User: A tryptophan sits on a strand at the binding site of my target, a bacterial ABM domain-containing protein. How does my minibinder meet it?

Target: MMFGTIARYQLKPGHSDTFIKEMSGFEDNPPEGWLYHTVFRSTKDPNEIWLSVVFESEDVYRKNANSPEMDRDYKKMLEHLEGEPEWHDGHVIHEAMRKQPAKRS

Starting binder: MVRLSKLTLEEARELMKLALRELAERMGPAAGERARERAGGDPDEAGYFAAHKFLSQMRPDIERLVREHPESPLARRLAELEAR

Here is the predicted structure of the unmutated complex.
């Protein structure tokens, strides 16, 4: 069963551009079992960021959470935060996506 | 409660172990089960991120334990870490 988290980060003022840049490129060298993520910026506070990330299973999610790569990334992340992230872990119980039309060419 | 970003890996693991034991012993089997489920394994094998995340997710239970059992080893250790 797919598993992941919805996380909330409060960024230090002026750190948003750097934080987003450092998050870039995960799709080029993803952790094992990573499927996708979505990153939101709150419309009420430009320094409030929400992340949705999904892994193939809870086991691979926890393996990543204990990896040296994640420790390194988390320590870098903390440099931009006003406090600790909020984590809302859960199983993916439903997912829907608009069916893509076939390519014309 | 202590600022998690100031904990070393060994301090975070120490707090994980205290929380796992004392939530079960002092706050009942449901709290103990929540803690074990969130820890997912042996605290001595937890990485820095995993230990931090455990403590963050268990904060409400840990804060309740500290309020209800200020004499507990976990409450005393947290107070020591805050005082430095």
């Amino acid at each position: 069963m797919m598993f992941g988290t919805i996380a909330r980060y409060q960024l230090k003022p002026g750190h948003s551009d750097t934080f987003i840049k450092e998050m870039s490129g995960f799709e080029d060298n993803p952790p094992e079992g990573w499927l996708y993520h979505t990153v939101f910026r709150s419309t009420k506070d430009p320094n409030e960021i929400w992340l949705s990330v999904v892994f193939e299973s809870e086991d691979v999610y926890r393996k990543n959470a204990n990896s040296p790569e994640m420790d390194r990334d988390y320590k870098k992340m903390l440099e931009h935060l006003e406090g600790e992230p909020e984590w809302h872990d859960g199983h993916v119980i439903h997912e829907a996506m608009r069916k893509q039309p076939a390519k014309r060419s | 409660m202590v600022r998690l970003s100031k904990l070393t890996l060994e301090e975070a693991r120490e707090l994980m172990k205290l929380a796992l034991r004392e939530l079960a012993e002092r706050m009942g089997p449901a709290a103990g089960e929540r803690a074990r489920e969130r820890a997912g394994g042996d605290p001595d094998e937890a990485g820095y991120f995993a230990a931090h995340k455990f403590l963050s997710q268990m904060r409400p239970d840990i804060e309740r334990l500290v309020r209800e059992h200020p004499e507990s080893p976990l409450a005393r250790r947290l107070a020591e870490l805050e005082a430095r």

Advisor: Mainly through its third helix. Binder Phe49, Lys53 and Gln57 rest against that tryptophan, Trp87, while binder Tyr48, Phe49 and His52 contact target Tyr74 on a nearby helix. Every structure here is predicted, and every verdict on binding is computed from those structures rather than measured.

User: Taking this as the parent sequence, which way does binding move with binder lysine 53 to arginine?

Advisor: Predicted binding deteriorates, so lysine stays. Arginine keeps the hydrogen bond to target Tyr61, the salt bridge to Asp89 and the packing against Trp87, and also leans on Tyr61. Other contacts shift, though: binder Gly47 loses its backbone hydrogen bond to target Asn66, and binder Gln57 slips off Trp87. The bulkier charged group may unsettle its neighbours.

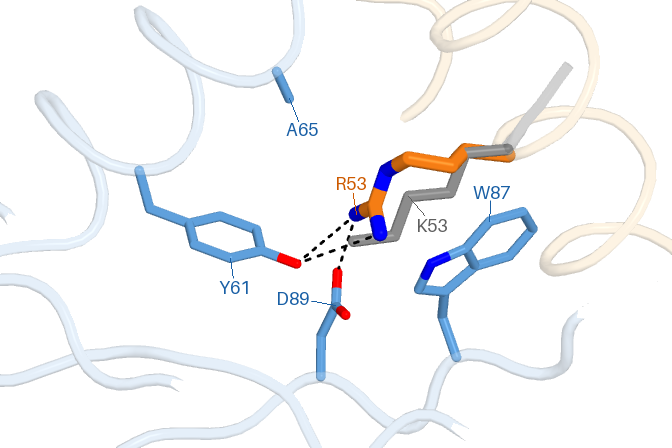
Binder lysine 53 (gray) to arginine (orange), with target Tyr61, Ala65, Trp87 and Asp89 in blue. Here and below, any dashes link polar atoms that lie close in one sampled model; the text goes by what most predictions agree on, which may be fewer bonds.

User: What does binder histidine 52 to isoleucine do to affinity?

Advisor: It reduces predicted affinity and is dropped. Both side chains lie against target Tyr74, but only histidine can hydrogen bond to it. That loss may contribute, although binder Gln57 also trades its bond to target Asp89 for one to the Trp87 backbone.

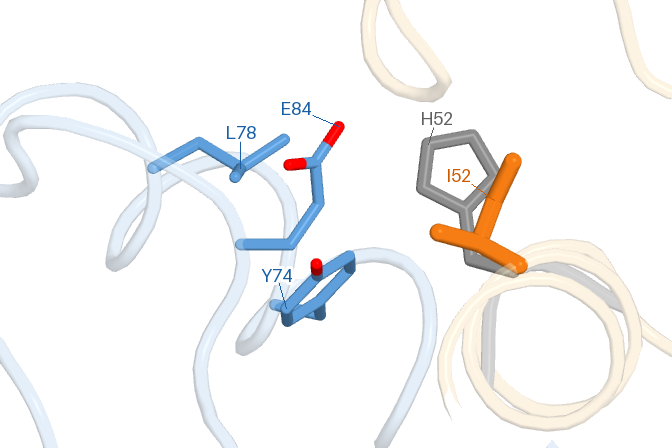
Binder histidine 52 to isoleucine, with target Tyr74, Leu78 and Glu84.

User: Is binder serine 5 to aspartate better, worse or a tie?

Advisor: A predicted tie, so serine remains. Either residue only grazes target Leu78 from a loop, which probably leaves the new charge little to act on.

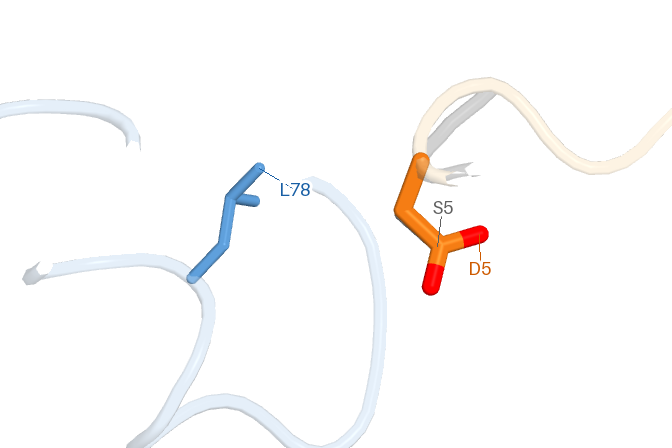
Binder serine 5 to aspartate, beside target Leu78.

User: How does binding respond to binder serine 56 to lysine?

Advisor: Modelled binding improves, and this mutant becomes the parent sequence. From the third helix, serine hardly reaches the target. Lysine lies along target Glu84 and Trp87 and hydrogen bonds to the backbone of Glu84 and Pro85. The longer side chain seems to fill unused space where the target's loop meets its strand.

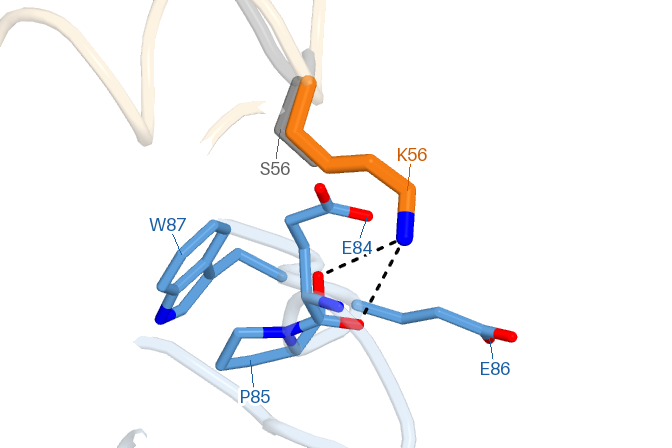
Binder serine 56 to lysine, with target Glu84, Pro85, Glu86 and Trp87.

User: What happens to affinity with binder glutamate 45 to lysine?

Advisor: Computed affinity rises, and Lys45 joins Lys56 in the parent sequence. This loop position only brushes target Asn66 before and after, so the contacts don't explain the gain. Reversing the charge might suit an acidic site at longer range.

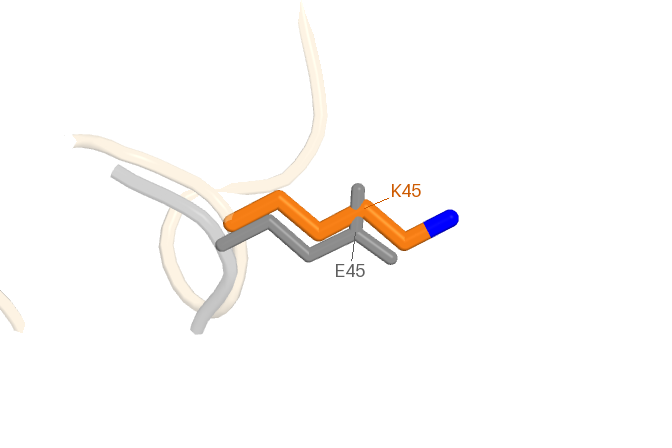
Binder glutamate 45 to lysine, with no target residue near enough to draw.

User: How would you rate binder lysine 56 to histidine?

Advisor: Far worse in the prediction, so lysine is kept. Histidine still bonds to the backbone of target Pro85 and touches Trp87, and it picks up Glu86, but it gives up both packing and hydrogen bonding at Glu84. The rigid ring appears to fit that loop poorly.

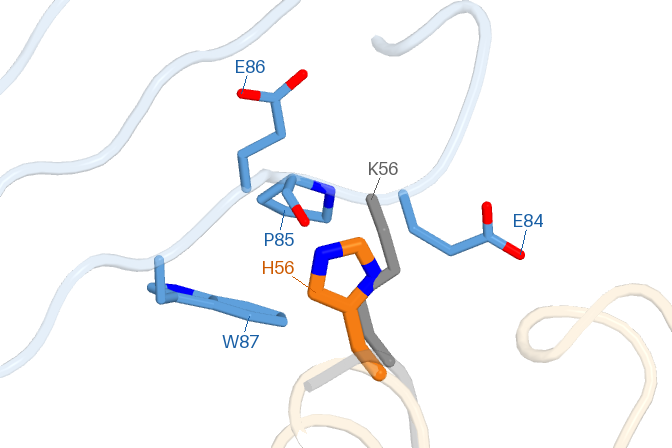
Binder lysine 56 to histidine, with target Glu84, Pro85, Glu86 and Trp87.

User: Which way does binding go with binder glycine 47 to tyrosine, lysine 53 to threonine and arginine 59 to alanine together?

Advisor: It is predicted to deteriorate sharply, and none is retained. In the parent sequence, the Gly47 backbone bonds to target Asn66, while Lys53 and Arg59 form salt bridges with target Asp89 and Glu84. The mutant cannot be placed reliably on the target, so its contacts are unknown and no single substitution can be blamed.

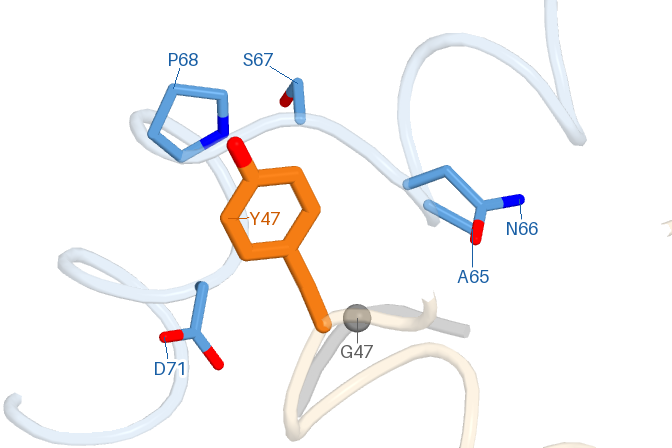
Binder glycine 47 to tyrosine, with target Ala65, Asn66, Ser67, Pro68 and Asp71.

User: What does binder glutamine 57 to phenylalanine do to affinity?

Advisor: It greatly reduces expected affinity, so glutamine stays. In the current parent sequence, glutamine only skims target Trp87 and Asp89. Phenylalanine finds no lasting contact, and neighbouring binder Lys56 loses its hold on target Glu84, suggesting that the damage is partly indirect.

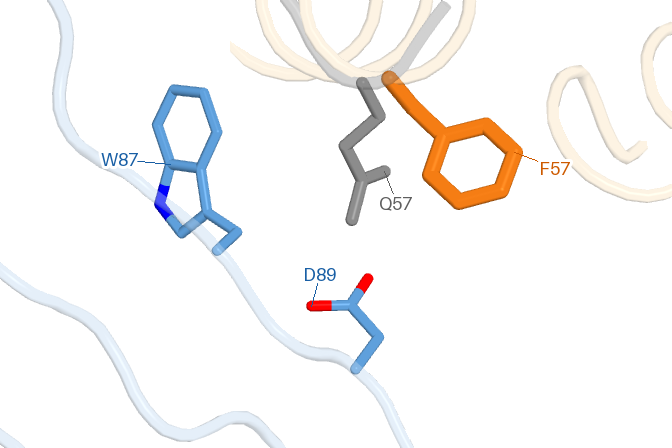
Binder glutamine 57 to phenylalanine, with target Trp87 and Asp89.

User: Better, worse or a tie for binder lysine 53 to valine?

Advisor: Much worse, as modelled, and it is discarded. Valine still touches target Trp87, but this short, uncharged side chain can neither hydrogen bond to Tyr61 nor pair with Asp89. Binder Lys56 also loses its bond to the backbone of target Pro85. Hydrophobic contact alone seems insufficient at position 53.

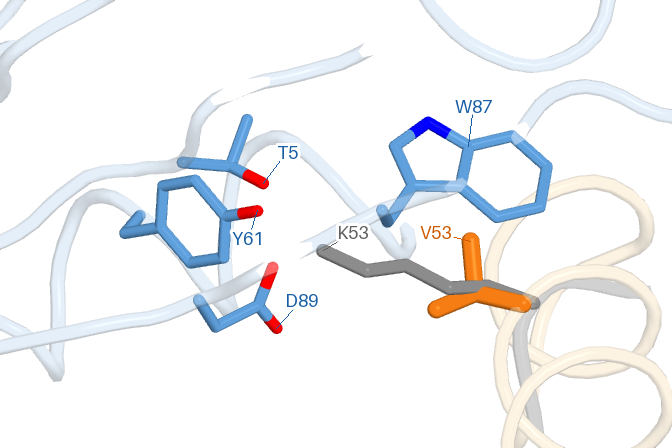
Binder lysine 53 to valine, with target Thr5, Tyr61, Trp87 and Asp89.

User: And the direction for binder lysine 53 to glutamate?

Advisor: Predicted binding deteriorates steeply, leaving the parent sequence unchanged. No trustworthy arrangement of the complex emerges. Repulsion is a plausible cause, since a negative charge replaces the positive one that pairs with target Asp89.

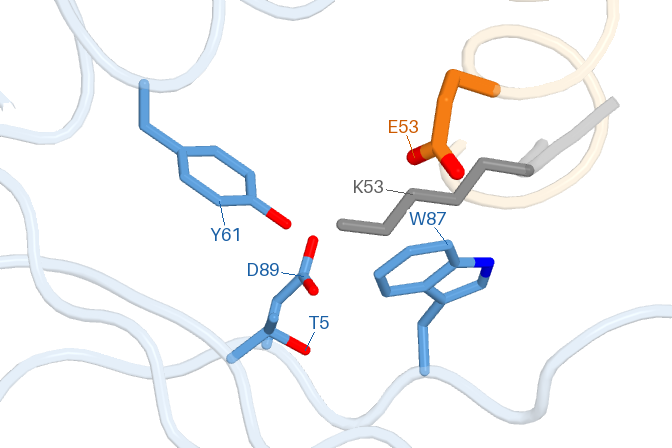
Binder lysine 53 to glutamate, with target Thr5, Tyr61, Trp87 and Asp89.

User: Does binder lysine 56 to valine change affinity?

Advisor: It leaves computed affinity about the same, and lysine stays. Valine loses the hydrogen bonds to the target's backbone but still nestles against Glu84 and Trp87. Lysine and valine share that packing, whereas serine and histidine lack it at Glu84, so it may matter more than charge. New contacts elsewhere, including a backbone hydrogen bond between binder Ala50 and target Ala65, could also compensate.

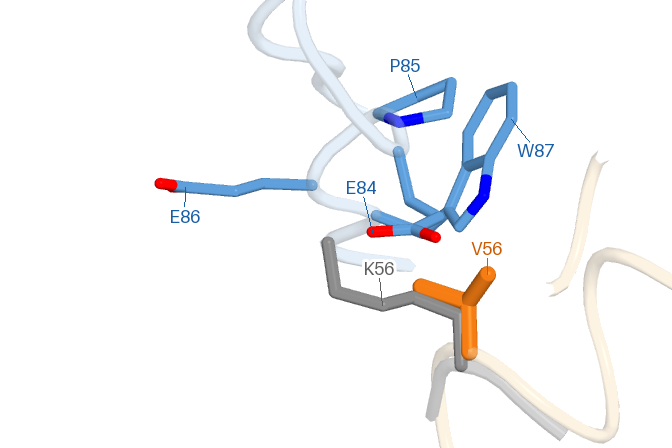
Binder lysine 56 to valine, with target Glu84, Pro85, Glu86 and Trp87.

User: How does a mutant combining binder tyrosine 48 to glutamine, lysine 53 to glycine and arginine 59 to alanine compare?

Advisor: It is predicted to be far worse and is set aside. Its position on the target is too uncertain to read contacts from. It removes the aromatic ring lying against target Asp71, Tyr74 and Lys75, along with the charges facing Asp89 and Glu84, and glycine may loosen the helix. These effects cannot be separated here.

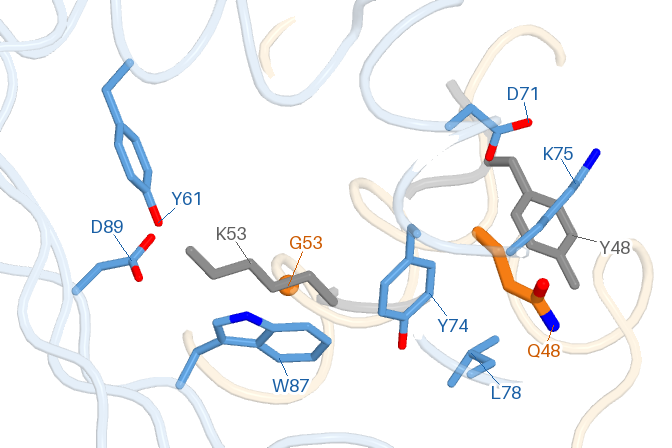
Binder tyrosine 48 to glutamine and lysine 53 to glycine, with target Tyr61, Asp71, Tyr74, Lys75, Leu78, Trp87 and Asp89.

User: Where does binding go with binder leucine 9 to glutamate, arginine 26 to lysine and arginine 38 to glutamine?

Advisor: It improves in the prediction, and all three enter the parent sequence. The contacts offer no clear reason. On the first helix, Glu9 brings a like charge near target Asp71, normally unfavourable, and position 26 has no stable contact either way. On the second, Gln38 keeps arginine's backbone hydrogen bond to target Arg62.

Elsewhere, the backbone of binder Ser5 gains a bond to target Glu84 and binder Gln57 settles against target Trp87, while binder Gly47 and His52 let go of target Asn66 and Tyr74. Credit belongs to the set as a whole.

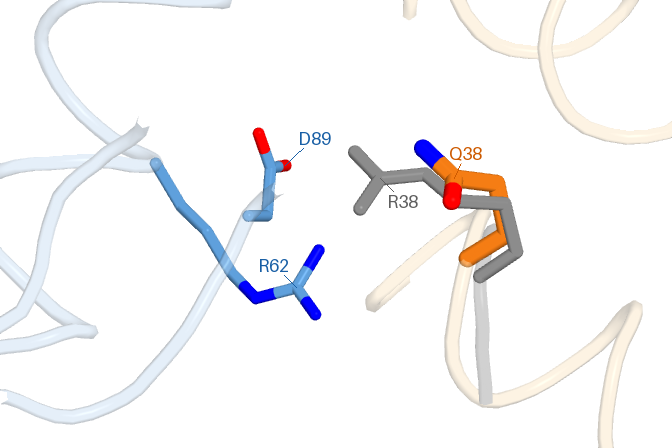
Binder arginine 38 to glutamine, with target Arg62 and Asp89.

User: What do binder phenylalanine 49 to methionine, alanine 50 to isoleucine and glutamine 57 to isoleucine do to affinity?

Advisor: Together they reduce modelled affinity severely, and none carries forward. Met49 keeps phenylalanine's partners, including target Ala65, Met70, Tyr74 and Trp87, and Ile50 presses more closely on Ala65 and Asn66. Ile57 loses glutamine's bond to the Trp87 backbone and most of its packing, and binder Gln38 loses its bond to target Arg62. Any of the substitutions could contribute.

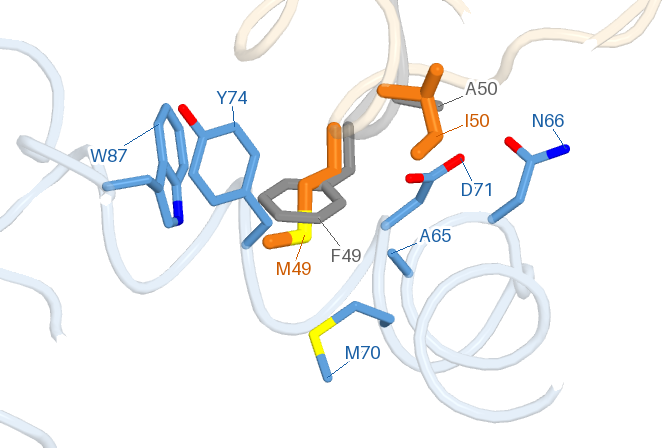
Binder phenylalanine 49 to methionine and alanine 50 to isoleucine, with target Ala65, Asn66, Met70, Asp71, Tyr74 and Trp87.

User: Is binder alanine 50 to glutamine, alone, better, worse or a tie?

Advisor: Far worse by prediction, so alanine remains. Alanine lightly touches target Ala65 and Asn66. Glutamine rests against Asn66, but the backbone bond from binder Gln38 to target Arg62 disappears, as it does in the mutant containing Ile50. Extra bulk here may wedge the surfaces apart.

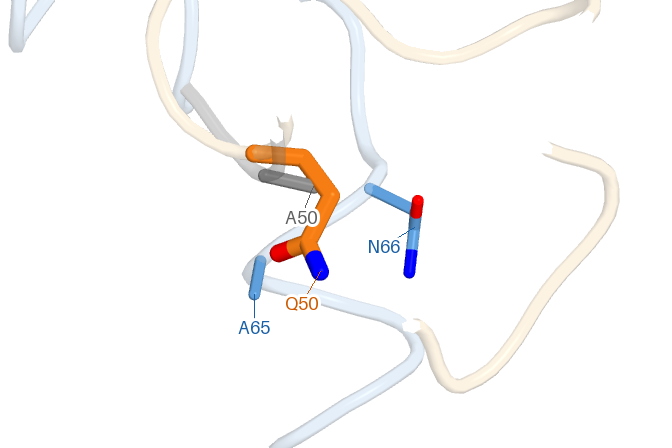
Binder alanine 50 to glutamine, with target Ala65 and Asn66.

User: Does binding shift either way with binder arginine 67 to alanine?

Advisor: No real shift is predicted, and the parent sequence stands. This position lies farther along the third helix, where neither side chain keeps contact with the target, which probably explains the indifference.

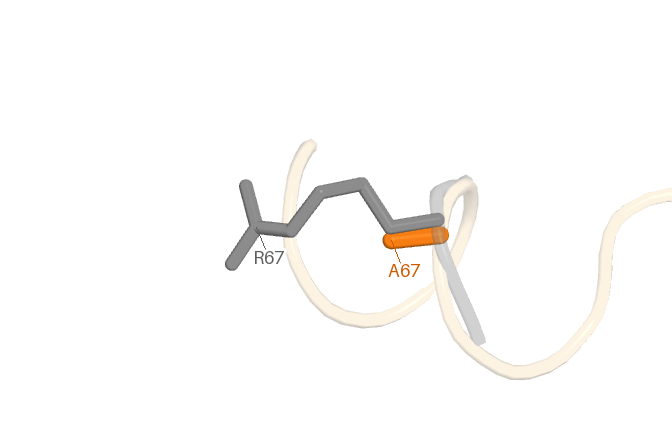
Binder arginine 67 to alanine, with no target residue near enough to draw.

User: Which design is best overall?

Advisor: The one carrying serine 56 to lysine, glutamate 45 to lysine, leucine 9 to glutamate, arginine 26 to lysine and arginine 38 to glutamine. It is predicted to bind far better than the starting binder, with a confidently modelled interface.

Final binder: MVRLSKLTEEEARELMKLALRELAEKMGPAAGERAREQAGGDPDKAGYFAAHKFLKQMRPDIERLVREHPESPLARRLAELEAR

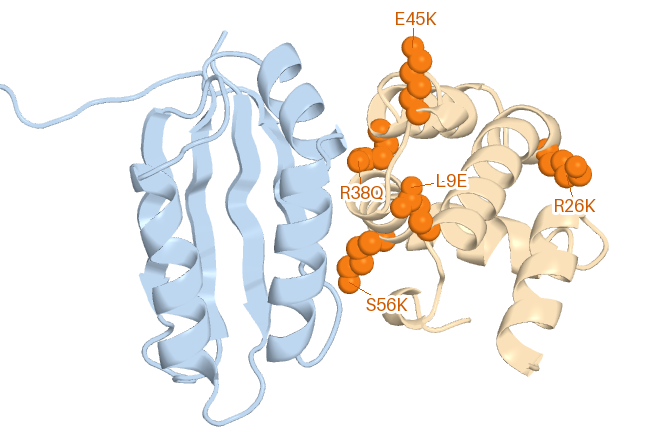
The whole final complex, with the target pale blue, the binder pale orange and side chains that differ from the start as orange spheres.

User: So what does this target want from a binder?

Advisor: The predictions favour a helix with large hydrophobic side chains, here binder Tyr48 and Phe49, covering the surface around target Tyr74 while their backbone bonds to Asp71. They favour lysine at binder position 53, reaching across target Trp87 to Tyr61 and Asp89. Binder position 56 does best with a side chain that fits against both Glu84 and Trp87, as lysine and valine do, and position 57 with a glutamine able to bond to the Trp87 backbone. Backbone hydrogen bonds complete the interface, from binder Leu4 and Ser5 to target Glu84 and from binder Glu37 and Gln38 to target Arg62.

On the binder, the predictions also prefer lysine to glutamate at 45 and a small residue at 50. They argue against isoleucine at 52, histidine at 56, phenylalanine at 57, and replacing Lys53, even with arginine.